Scientist: How does an antibody grip a surface where greasy side chains lie among charged ones, covering the former without stranding the latter away from water? That is the problem at this site on the bacterial leucine-responsive regulatory protein.

The target: MIRGYRAHLDPGCLGFNFSALVFVTMREGDRQAVEAFENAMLDIPQVIQAQRLFGDPDYLLHVIARDLPAFQRLYDERLSALPGVQRLTSTLVMKSVVQDRPFLPL

The starting antibody Fv: VH: QVQLVQSGAEVKKPGASVKVSCKAFGYDSNGLGMHWVRQAPGQGLEWVGWIFLFTGWTKYAQKFQGRVTMTRDTSISTAYMELSRLRSDDTAVYYCARLEIEDYHWSLGVWGQGTMVTVSS VL: DIQMTQSPSSVSASVGDRVTIACRASQDIRKFLNWYQQRPGKAPQLLIYAADNLESGVPSRFSGSGSGTDFTLTINSLQPEDFATYYCQQNLRSPYTFGGGTKLEIK

In silico complex, binder last:
Amino acid sequence: MIRGYRAHLDPGCLGFNFSALVFVTMREGDRQAVEAFENAMLDIPQVIQAQRLFGDPDYLLHVIARDLPAFQRLYDERLSALPGVQRLTSTLVMKSVVQDRPFLPL
Amino acid sequence: QVQLVQSGAEVKKPGASVKVSCKAFGYDSNGLGMHWVRQAPGQGLEWVGWIFLFTGWTKYAQKFQGRVTMTRDTSISTAYMELSRLRSDDTAVYYCARLEIEDYHWSLGVWGQGTMVTVSS
Amino acid sequence: DIQMTQSPSSVSASVGDRVTIACRASQDIRKFLNWYQQRPGKAPQLLIYAADNLESGVPSRFSGSGSGTDFTLTINSLQPEDFATYYCQQNLRSPYTFGGGTKLEIK
């Protein structure tokens, strides 16, 4: 199934050479807390992917920045301000081994 | 230093659409995102929405949802805002404005000159 | 949505005066508050970001303070070029709402 065609910009081409995975644990799991978090998280343009997970942690965010100092400022100013968060855990992306690999049905 | 130059004034009839362009000039002219803000004559500033340049994702204020479309063409460093089904109360100056690259408080440090859109019978 | 209330809506003052403009948010926005100056017929210009940081090139007679819900813009020793309309804006959460504005007029 083809979902459509659009220009895909590589973060590195725009000078965004830093990538991190941010795991989010929420204090509360109710609908109001989830909506508040997701609405606030969608306001952060450096979050290029977000997945809600079963269990702990509750979310996985893929976050880009120009460099480590820029990520630190984004973290301190914006990620730390997300509503309803109990814990944020960041892991740096060392290497992308596979990206956007086409999914069969071949 | 980035500069934003907008398309010229438009006069439209109710029910029509208008598409305003905003072209960025200067180093790093494609930034993180472009915001659109309007100001009716004699009134305050009203946030319309934004487009994240990197993914093309958009977010609009609720009152414009369903009538506004924001797009961009990064090959010519240009953002667009299209507002459809125009009403007389859409008469306003429409500004594009963008984030400073190193500002993590999302301040609007660079503004276009504004585009007057007049909706009249 | 986060509502922003500015007061006063207008103020008359003389060159050399000190003026204080207030902005109140309907909920805690920490320091996610910006101030803009708009001269007649011109686009707004950023004055202060993150409640109390002066934008590059802004004269030191401008200052901001506050956090949470209550914020203040102070202009010391007004100059002729300071007669304009001033807007606060929250940028914690979209829609990024503005205050109603404060028009500063020459007495």
């Amino acid at each position: 199934m083809i979902r459509g065609y659009r220009a895909h910009l590589d973060p590195g081409c725009l000078g965004f050479n830093f990538s991190a995975l941010v795991f989010v644990t929420m204090r509360e799991g109710d609908r109001q807390a989830v909506e508040a978090f997701e609405n606030a998280m969608l306001d952060i343009p450096q979050v290029i992917q977000a997945q809600r997970l079963f269990g702990d942690p509750d979310y996985l965010l893929h976050v880009i920045a120009r460099d480590l100092p820029a990520f630190q400022r984004l973290y301190d100013e914006r990620l730390s301000a997300l509503p309803g968060v109990q814990r944020l855990t960041s892991t740096l992306v060392m290497k992308s081994v596979v990206q956007d690999r086409p999914f069969l049905p071949l | 230093q980035v500069q934003l130059v907008q398309s010229g004034a438009e006069v439209k009839k109710p029910g029509a659409s208008v598409k305003v362009s905003c072209k960025a000039f200067g180093y790093d002219s494609n930034g993180l995102g472009m915001h659109w803000v309007r100001q009716a004559p004699g009134q305050g500033l009203e946030w319309v929405g934004w487009i994240f340049l990197f993914t093309g994702w958009t977010k609009y204020a609720q009152k414009f949802q369903g009538r506004v479309t924001m797009t961009r063409d990064t090959s010519i460093s240009t953002a667009y805002m299209e507002l459809s089904r125009l009403r007389s109360d859409d008469t306003a100056v429409y500004y594009c404005a963008r984030l400073e690259i190193e500002d993590y408080h999302w301040s609007l440090g660079v503004w276009g000159q504004g585009t007057m859109v007049t909706v009249s019978s | 949505d986060i509502q922003m209330t500015q007061s006063p809506s207008s103020v008359s003052a003389s060159v050399g005066d000190r003026v204080t403009i207030a902005c109140r948010a309907s909920q805690d926005i920490r320091k996610f508050l910006n101030w803009y100056q708009q001269r007649p017929g011109k686009a707004p210009q950023l004055l202060i970001y993150a409640a109390d940081n002066l934008e590059s090139g802004v004269p030191s007679r401008f200052s901001g303070s506050g956090s949470g819900t209550d914020f203040t813009l102070t202009i010391n020793s007004l100059q002729p070029e300071d007669f304009a309309t001033y807007y606060c804006q929250q940028n914690l959460r979209s829609p990024y709402t503005f205050g109603g504005g404060t028009k500063l007029e020459i007495k």

Colleague: The structures and binding effects we discuss are computed predictions, not experimental measurements. Numbering is sequential along each chain, without an antibody scheme. Binder residues carry VH or VL, and unlabelled residues are the target's. Each variant is compared with the parent, the best design so far.

Scientist: What does VH F52M+K59N+W106K do?

Colleague: VH Phe52 rests on Pro45, VH Lys59 bonds to Asp43 and the Asn39 backbone, and VH Trp106 covers Ile44, Pro45, Leu74 and Arg78. The variant is expected to be a far weaker binder. No reliable pose emerges, perhaps because two aromatic contacts and a salt bridge are disturbed together.

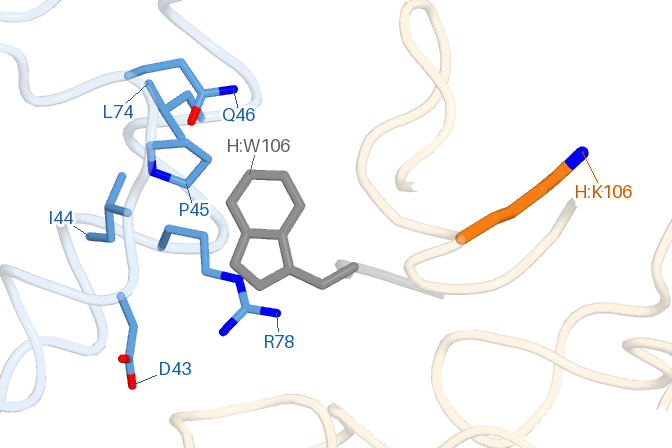
VH W106K laid onto the parent's pose near Pro45 and Arg78, with the old side chain gray, the new one orange and target residues blue. In every panel, a dashed line is a polar contact in that particular model; the text follows the consensus of the predictions, so the two can differ.

Scientist: And VH F52Y+F54I?

Colleague: VH Phe52 meets Pro45, while VH Phe54 spans a mostly nonpolar patch including Leu9, Pro11, Leu14, Ile48 and Ile64. The pair is predicted to be neutral. The tyrosine hydrogen-bonds to the Leu42 and Asp43 backbones, but the isoleucine keeps only Leu14, so gain and loss may cancel.

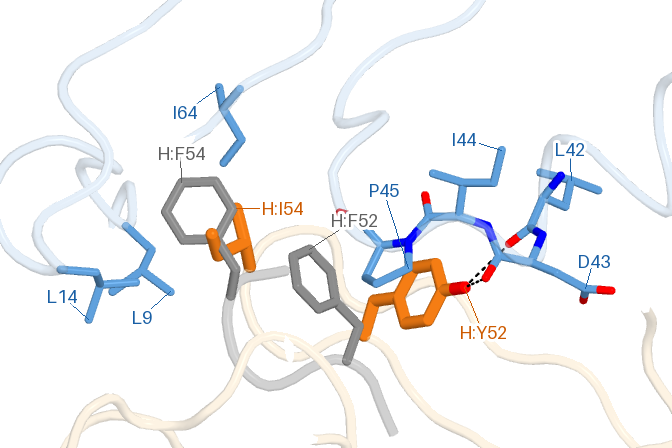
VH F52Y+F54I with Leu14, Leu42, Asp43 and Pro45.

Scientist: What about VL L92Y+S94E?

Colleague: The VL Leu92 backbone hydrogen-bonds to Arg78, and VL Ser94 holds Asp43 through both backbone and hydroxyl. The modelled interaction gets much weaker, with no dependable pose. A glutamate beside Asp43 could repel it, though neither mutation is tested alone.

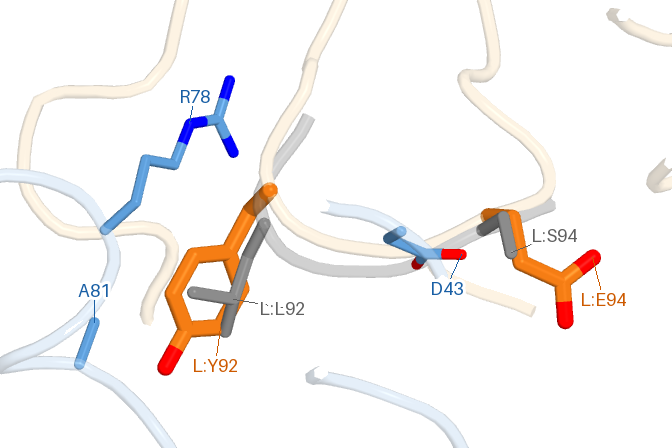
VL L92Y+S94E with Asp43, Arg78 and Ala81.

Scientist: How does VH F54N+W106D with VL F32Y fare?

Colleague: VH Phe54 covers the nonpolar patch, VH Trp106 lies between Pro45 and Arg78, and VL Phe32 contacts Glu77 and Arg78. Predicted binding is about unchanged. The asparagine only grazes the patch, the tyrosine keeps Arg78, and two VL backbone bonds to that arginine disappear. The aspartate forms a salt bridge with Arg78, which may compensate.

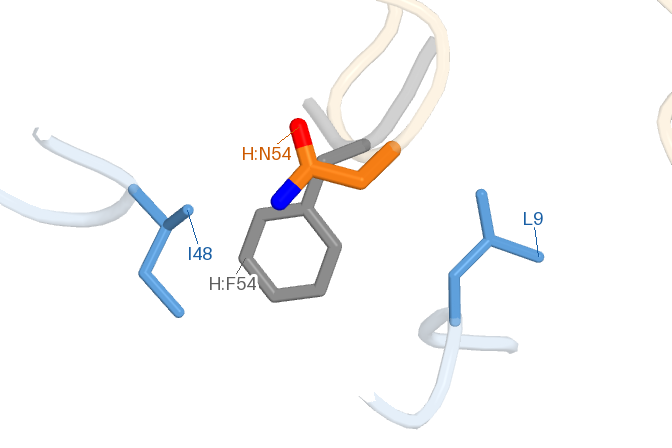
VH F54N near Leu9 and Ile48, with the parent laid onto the new pose.

Scientist: And VH K59Y+Y104L+W106F?

Colleague: VH Lys59 pairs with Asp43, VH Tyr104 hydrogen-bonds to Arg73 and lies against Glu77, and VH Trp106 reaches from Ile44 to Leu74. The predicted effect is negative. The new tyrosine leans on Leu42, the leucine on Arg73, Leu74 and Glu77, and the phenylalanine on Asp43, Pro45 and Arg78. This packing probably cannot repay the lost polar bonds.

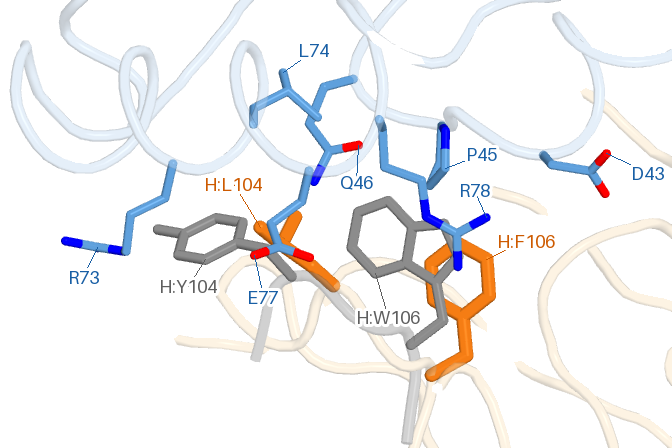
VH Y104L+W106F with Pro45, Arg73, Glu77 and Arg78.

Scientist: What happens with VL R30I+S94W?

Colleague: VL Arg30 touches Ala81, and VL Ser94 bonds to Asp43. This is predicted to be strongly deleterious, and the complex has no trustworthy pose. Tryptophan lacks the hydroxyl and may be too large for the serine's place.

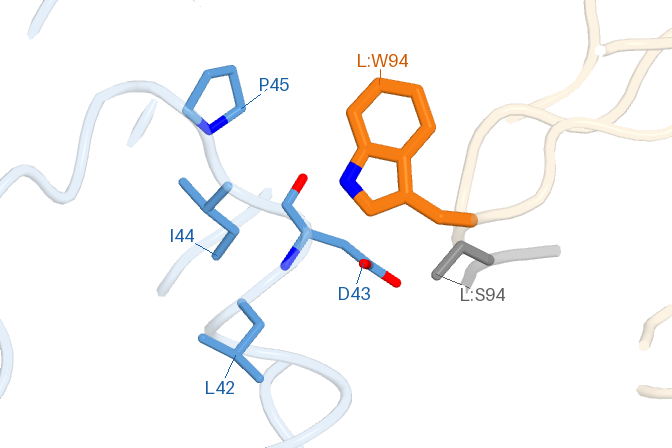
VL S94W with Leu42, Asp43, Ile44 and Pro45.

Scientist: And VH S29F+W106F?

Colleague: VH Ser29 has no lasting contact, whereas VH Trp106 covers Ile44, Pro45, Leu74 and Arg78. The predicted effect is neutral. VH Phe29 stays off the target, and VH Phe106 meets Asp43, Pro45 and Arg78. The smaller ring seems adequate, which points to VH K59Y or Y104L for the earlier loss.

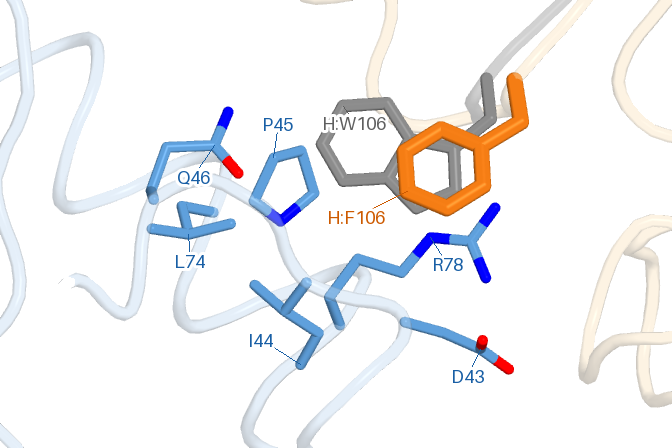
VH W106F with Asp43, Pro45, Leu74 and Arg78.

Scientist: What of VH Y104Q with VL S94Y+Y96R?

Colleague: VH Tyr104 lies along Arg73 and Glu77, while VL Ser94 and VL Tyr96 both meet Asp43. A much weaker binder is expected. Without a credible pose the cause is uncertain, but once again a bulky residue replaces that serine.

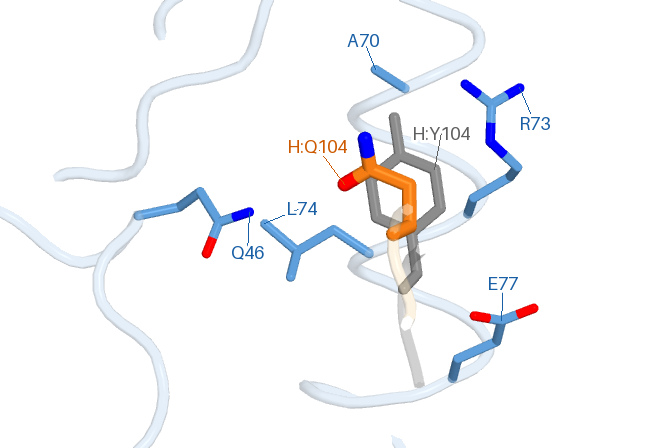
VH Y104Q with Arg73, Leu74 and Glu77.

Scientist: And VH W106L with VL L92K?

Colleague: Both original residues engage Arg78, the tryptophan by packing and the leucine through its backbone. The modelled interaction gets weaker. VH Leu106 keeps Pro45 and Arg78 but loses Ile44 and Leu74, and VL Lys92 loses the backbone bond, possibly because the two positive charges repel.

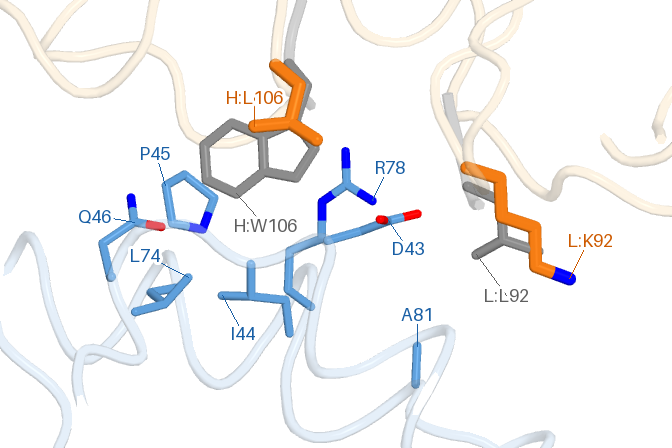
VH W106L and VL L92K with Ile44, Pro45, Leu74 and Arg78.

Scientist: How about VH F54M with VL S94Y?

Colleague: VH Phe54 sits on the nonpolar patch, and VL Ser94 holds Asp43. The predicted effect is strongly negative, leaving no reliable pose. Since neutral variants have already done without that phenylalanine, the serine's replacement is the likelier cause.

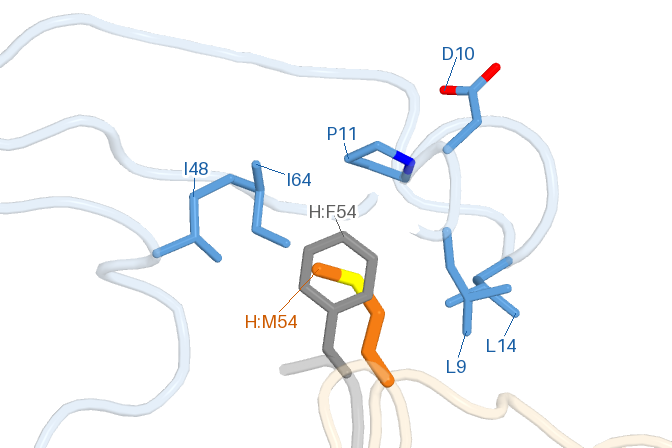
VH F54M with Leu9, Pro11, Leu14, Ile48 and Ile64.

Scientist: What does VH G31S+Y104V do?

Colleague: VH Gly31 makes no stable contact, and VH Tyr104 bonds to Arg73 while touching Glu77. The variant is expected to be a stronger binder and becomes the parent. The serine stays off the target. The valine contacts Arg73, Leu74 and Glu77 and keeps the backbone bond to Arg78, while VH Ile101 gains Phe16. Better packing may help, but leucine makes the valine's contacts in a losing variant, so those alone don't explain it.

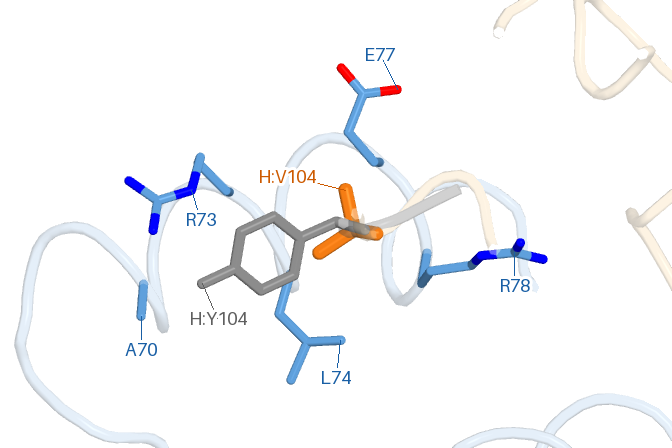
VH Y104V with Arg73, Leu74, Glu77 and Arg78.

Scientist: And VH F54Y+H105W with VL S94Y?

Colleague: In this parent VH Phe54 covers the patch, VH His105 touches Glu77, and VL Ser94 bonds to Asp43. The modelled interaction gets far weaker. VH Tyr54 bonds to the Leu9 backbone but covers less, and VH Trp105 adds a backbone bond to Arg78. VL Tyr94 merely rests against Asp43, and its missing hydrogen bonds plausibly matter most.

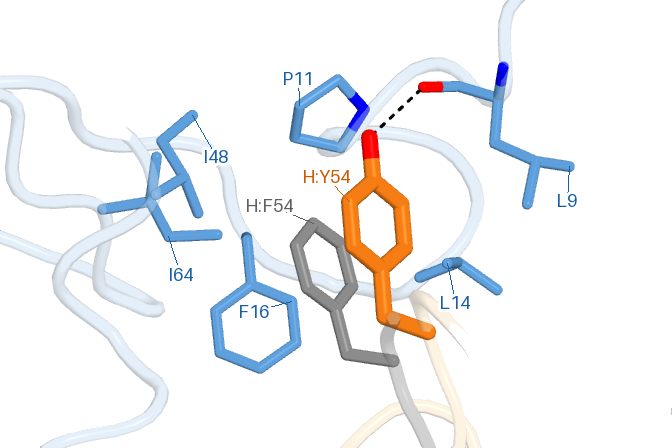
VH F54Y with Leu9, Leu14, Phe16 and Ile64.

Scientist: What about VH F52H+W57N?

Colleague: VH Phe52 lies on Pro45, and VH Trp57 only brushes Val47 and Ile48. The pair is predicted to be beneficial and is carried forward. The histidine keeps the packing and adds a hydrogen bond to the Pro45 backbone, while the asparagine grazes Leu42. Elsewhere VH Thr55 gains Ile48 and VH Leu99 gains Pro45. A ring that also hydrogen-bonds seems to suit this spot, though either mutation could be responsible.

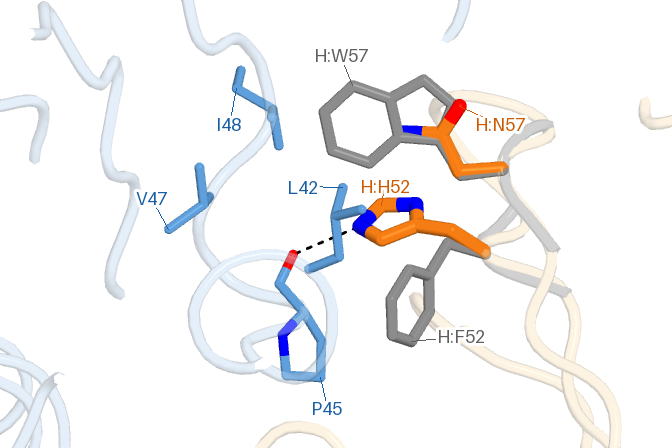
VH F52H+W57N near Leu42, Pro45 and Ile48, with the parent laid onto the new pose.

Scientist: And VH I101L+V104F+W106D?

Colleague: VH Ile101 touches Phe16, VH Val104 the helix around Leu74, and VH Trp106 Asp43 through Pro45 as well as Arg78. The modelled interaction stays about level, so the parent stands. The leucine adds Gln46, the phenylalanine lies along the helix, and the aspartate again pairs with Arg78. That salt bridge may offset the backbone bonds lost to the same arginine.

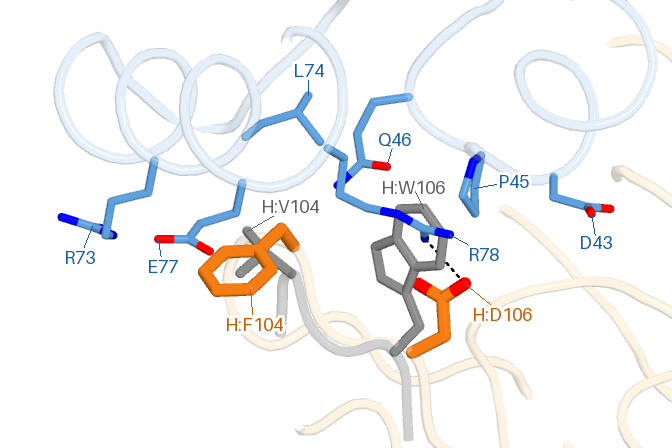
VH V104F+W106D with Pro45, Arg73, Leu74 and Arg78.

Scientist: How does VH G56T+V104Y with VL Y96L fare?

Colleague: VH Gly56 has no regular contact, VH Val104 sits on the helix, and VL Tyr96 scarcely reaches Asp43. The predicted effect is positive, making this the parent. The restored tyrosine contacts the same residues as the valine, and neither the threonine nor the leucine engages the target. The pose shifts, however, and VH Asp103 gains a salt bridge with Arg73 and a backbone bond to Gln46. The benefit may therefore be indirect.

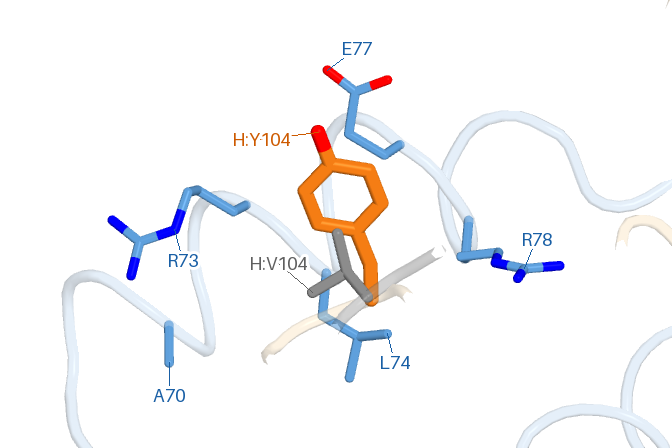
VH V104Y with Arg73, Leu74, Glu77 and Arg78.

Scientist: What happens with VH S31L+M34L+K59R?

Colleague: VH Ser31 skims Leu14, VH Met34 is off the target, and VH Lys59 engages Asn39, Leu42 and Asp43. This is expected to be a weaker binder. The arginine keeps the lysine's contacts, VH Leu31 brushes Phe16, and VH Leu34 stays clear. The pose moves, trading some nonpolar packing for bonds to Arg66, but the contacts give no clear cause.

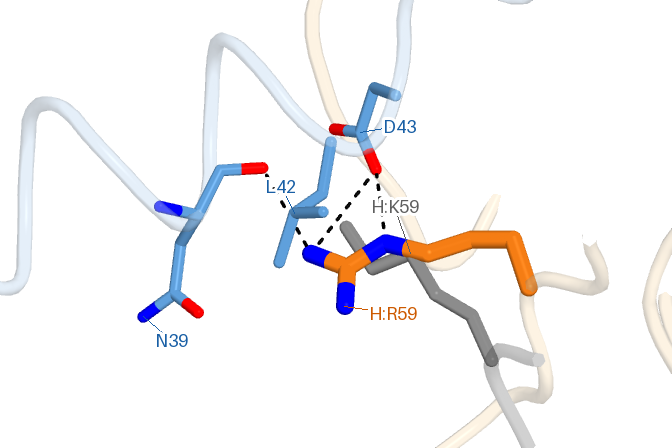
VH K59R with Asn39, Leu42 and Asp43.

Scientist: And VH L32H+L53P?

Colleague: VH Leu32 nestles among Leu14, Phe16, Pro45 and Ile64, while VH Leu53 has no consistent contact. The pair is predicted to be strongly deleterious. Neither new residue holds the target, and the pose shifts. Histidine probably suits that greasy cluster poorly, and proline may also distort CDR-H2.

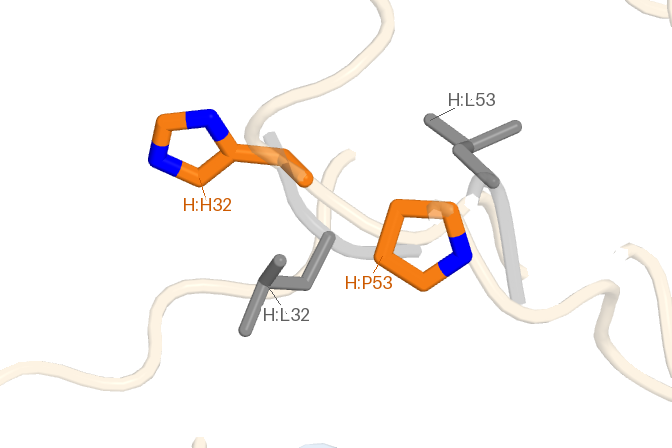
VH L32H+L53P with the parent laid onto the new pose and no target residue near enough to draw.

Scientist: What about VH L53Y with VL R93E?

Colleague: VH Leu53 is off the target, and VL Arg93 only grazes Asp43. The predicted effect is neutral, and the parent is kept. The tyrosine just reaches Leu9 and the glutamate hardly meets Asp43, so both positions appear peripheral.

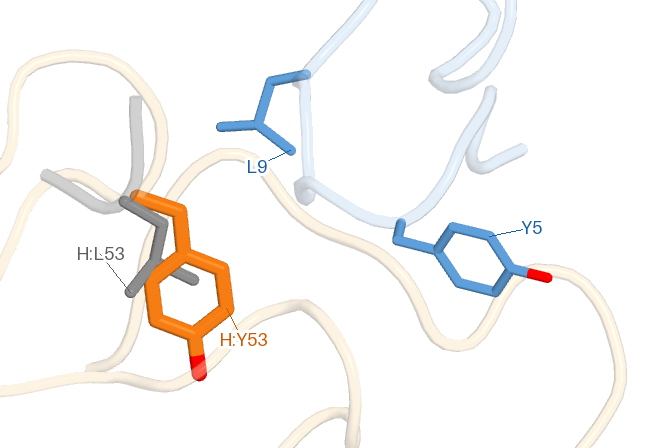
VH L53Y with Tyr5 and Leu9.

Scientist: Which design comes out best overall?

Colleague: The one carrying VH G31S+F52H+G56T+W57N and VL Y96L, with VH Tyr104 restored. It is expected to be a far stronger binder than the start, and its interface is modelled with confidence.

Its sequence: VH: QVQLVQSGAEVKKPGASVKVSCKAFGYDSNSLGMHWVRQAPGQGLEWVGWIHLFTTNTKYAQKFQGRVTMTRDTSISTAYMELSRLRSDDTAVYYCARLEIEDYHWSLGVWGQGTMVTVSS VL: DIQMTQSPSSVSASVGDRVTIACRASQDIRKFLNWYQQRPGKAPQLLIYAADNLESGVPSRFSGSGSGTDFTLTINSLQPEDFATYYCQQNLRSPLTFGGGTKLEIK

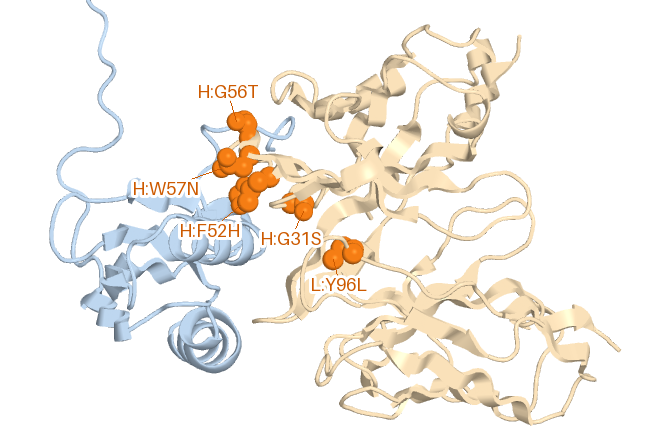
The whole final complex, with the target pale blue, the binder pale orange and side chains that differ from the start as orange spheres.

Scientist: So what does this target want from a binder?

Colleague: The predictions favor nonpolar packing around Pro45 and Leu14, with polar partners for the nearby charges. Because mutations come in groups, preferences at single positions are inferences. For packing, they favor a hydrophobic VH Leu32 and a hydrogen-bonding ring such as VH His52. Asp43 is best served by small VL Ser94 and positive VH Lys59, Arg73 by VH Asp103, and Arg78 by the backbones of VL Asn91, VL Leu92 and VH Tyr104.

There is more latitude at VH 104, where tyrosine, valine and phenylalanine all appear workable, and at VH 106, where an aromatic ring or an aspartate can engage Arg78. VH Phe54 covers the nonpolar patch but seems replaceable when other contacts compensate. The predictions argue against bulky or acidic residues at VL 94, replacing VH Lys59, putting lysine beside Arg78, and combining a polar VH 32 with proline at VH 53.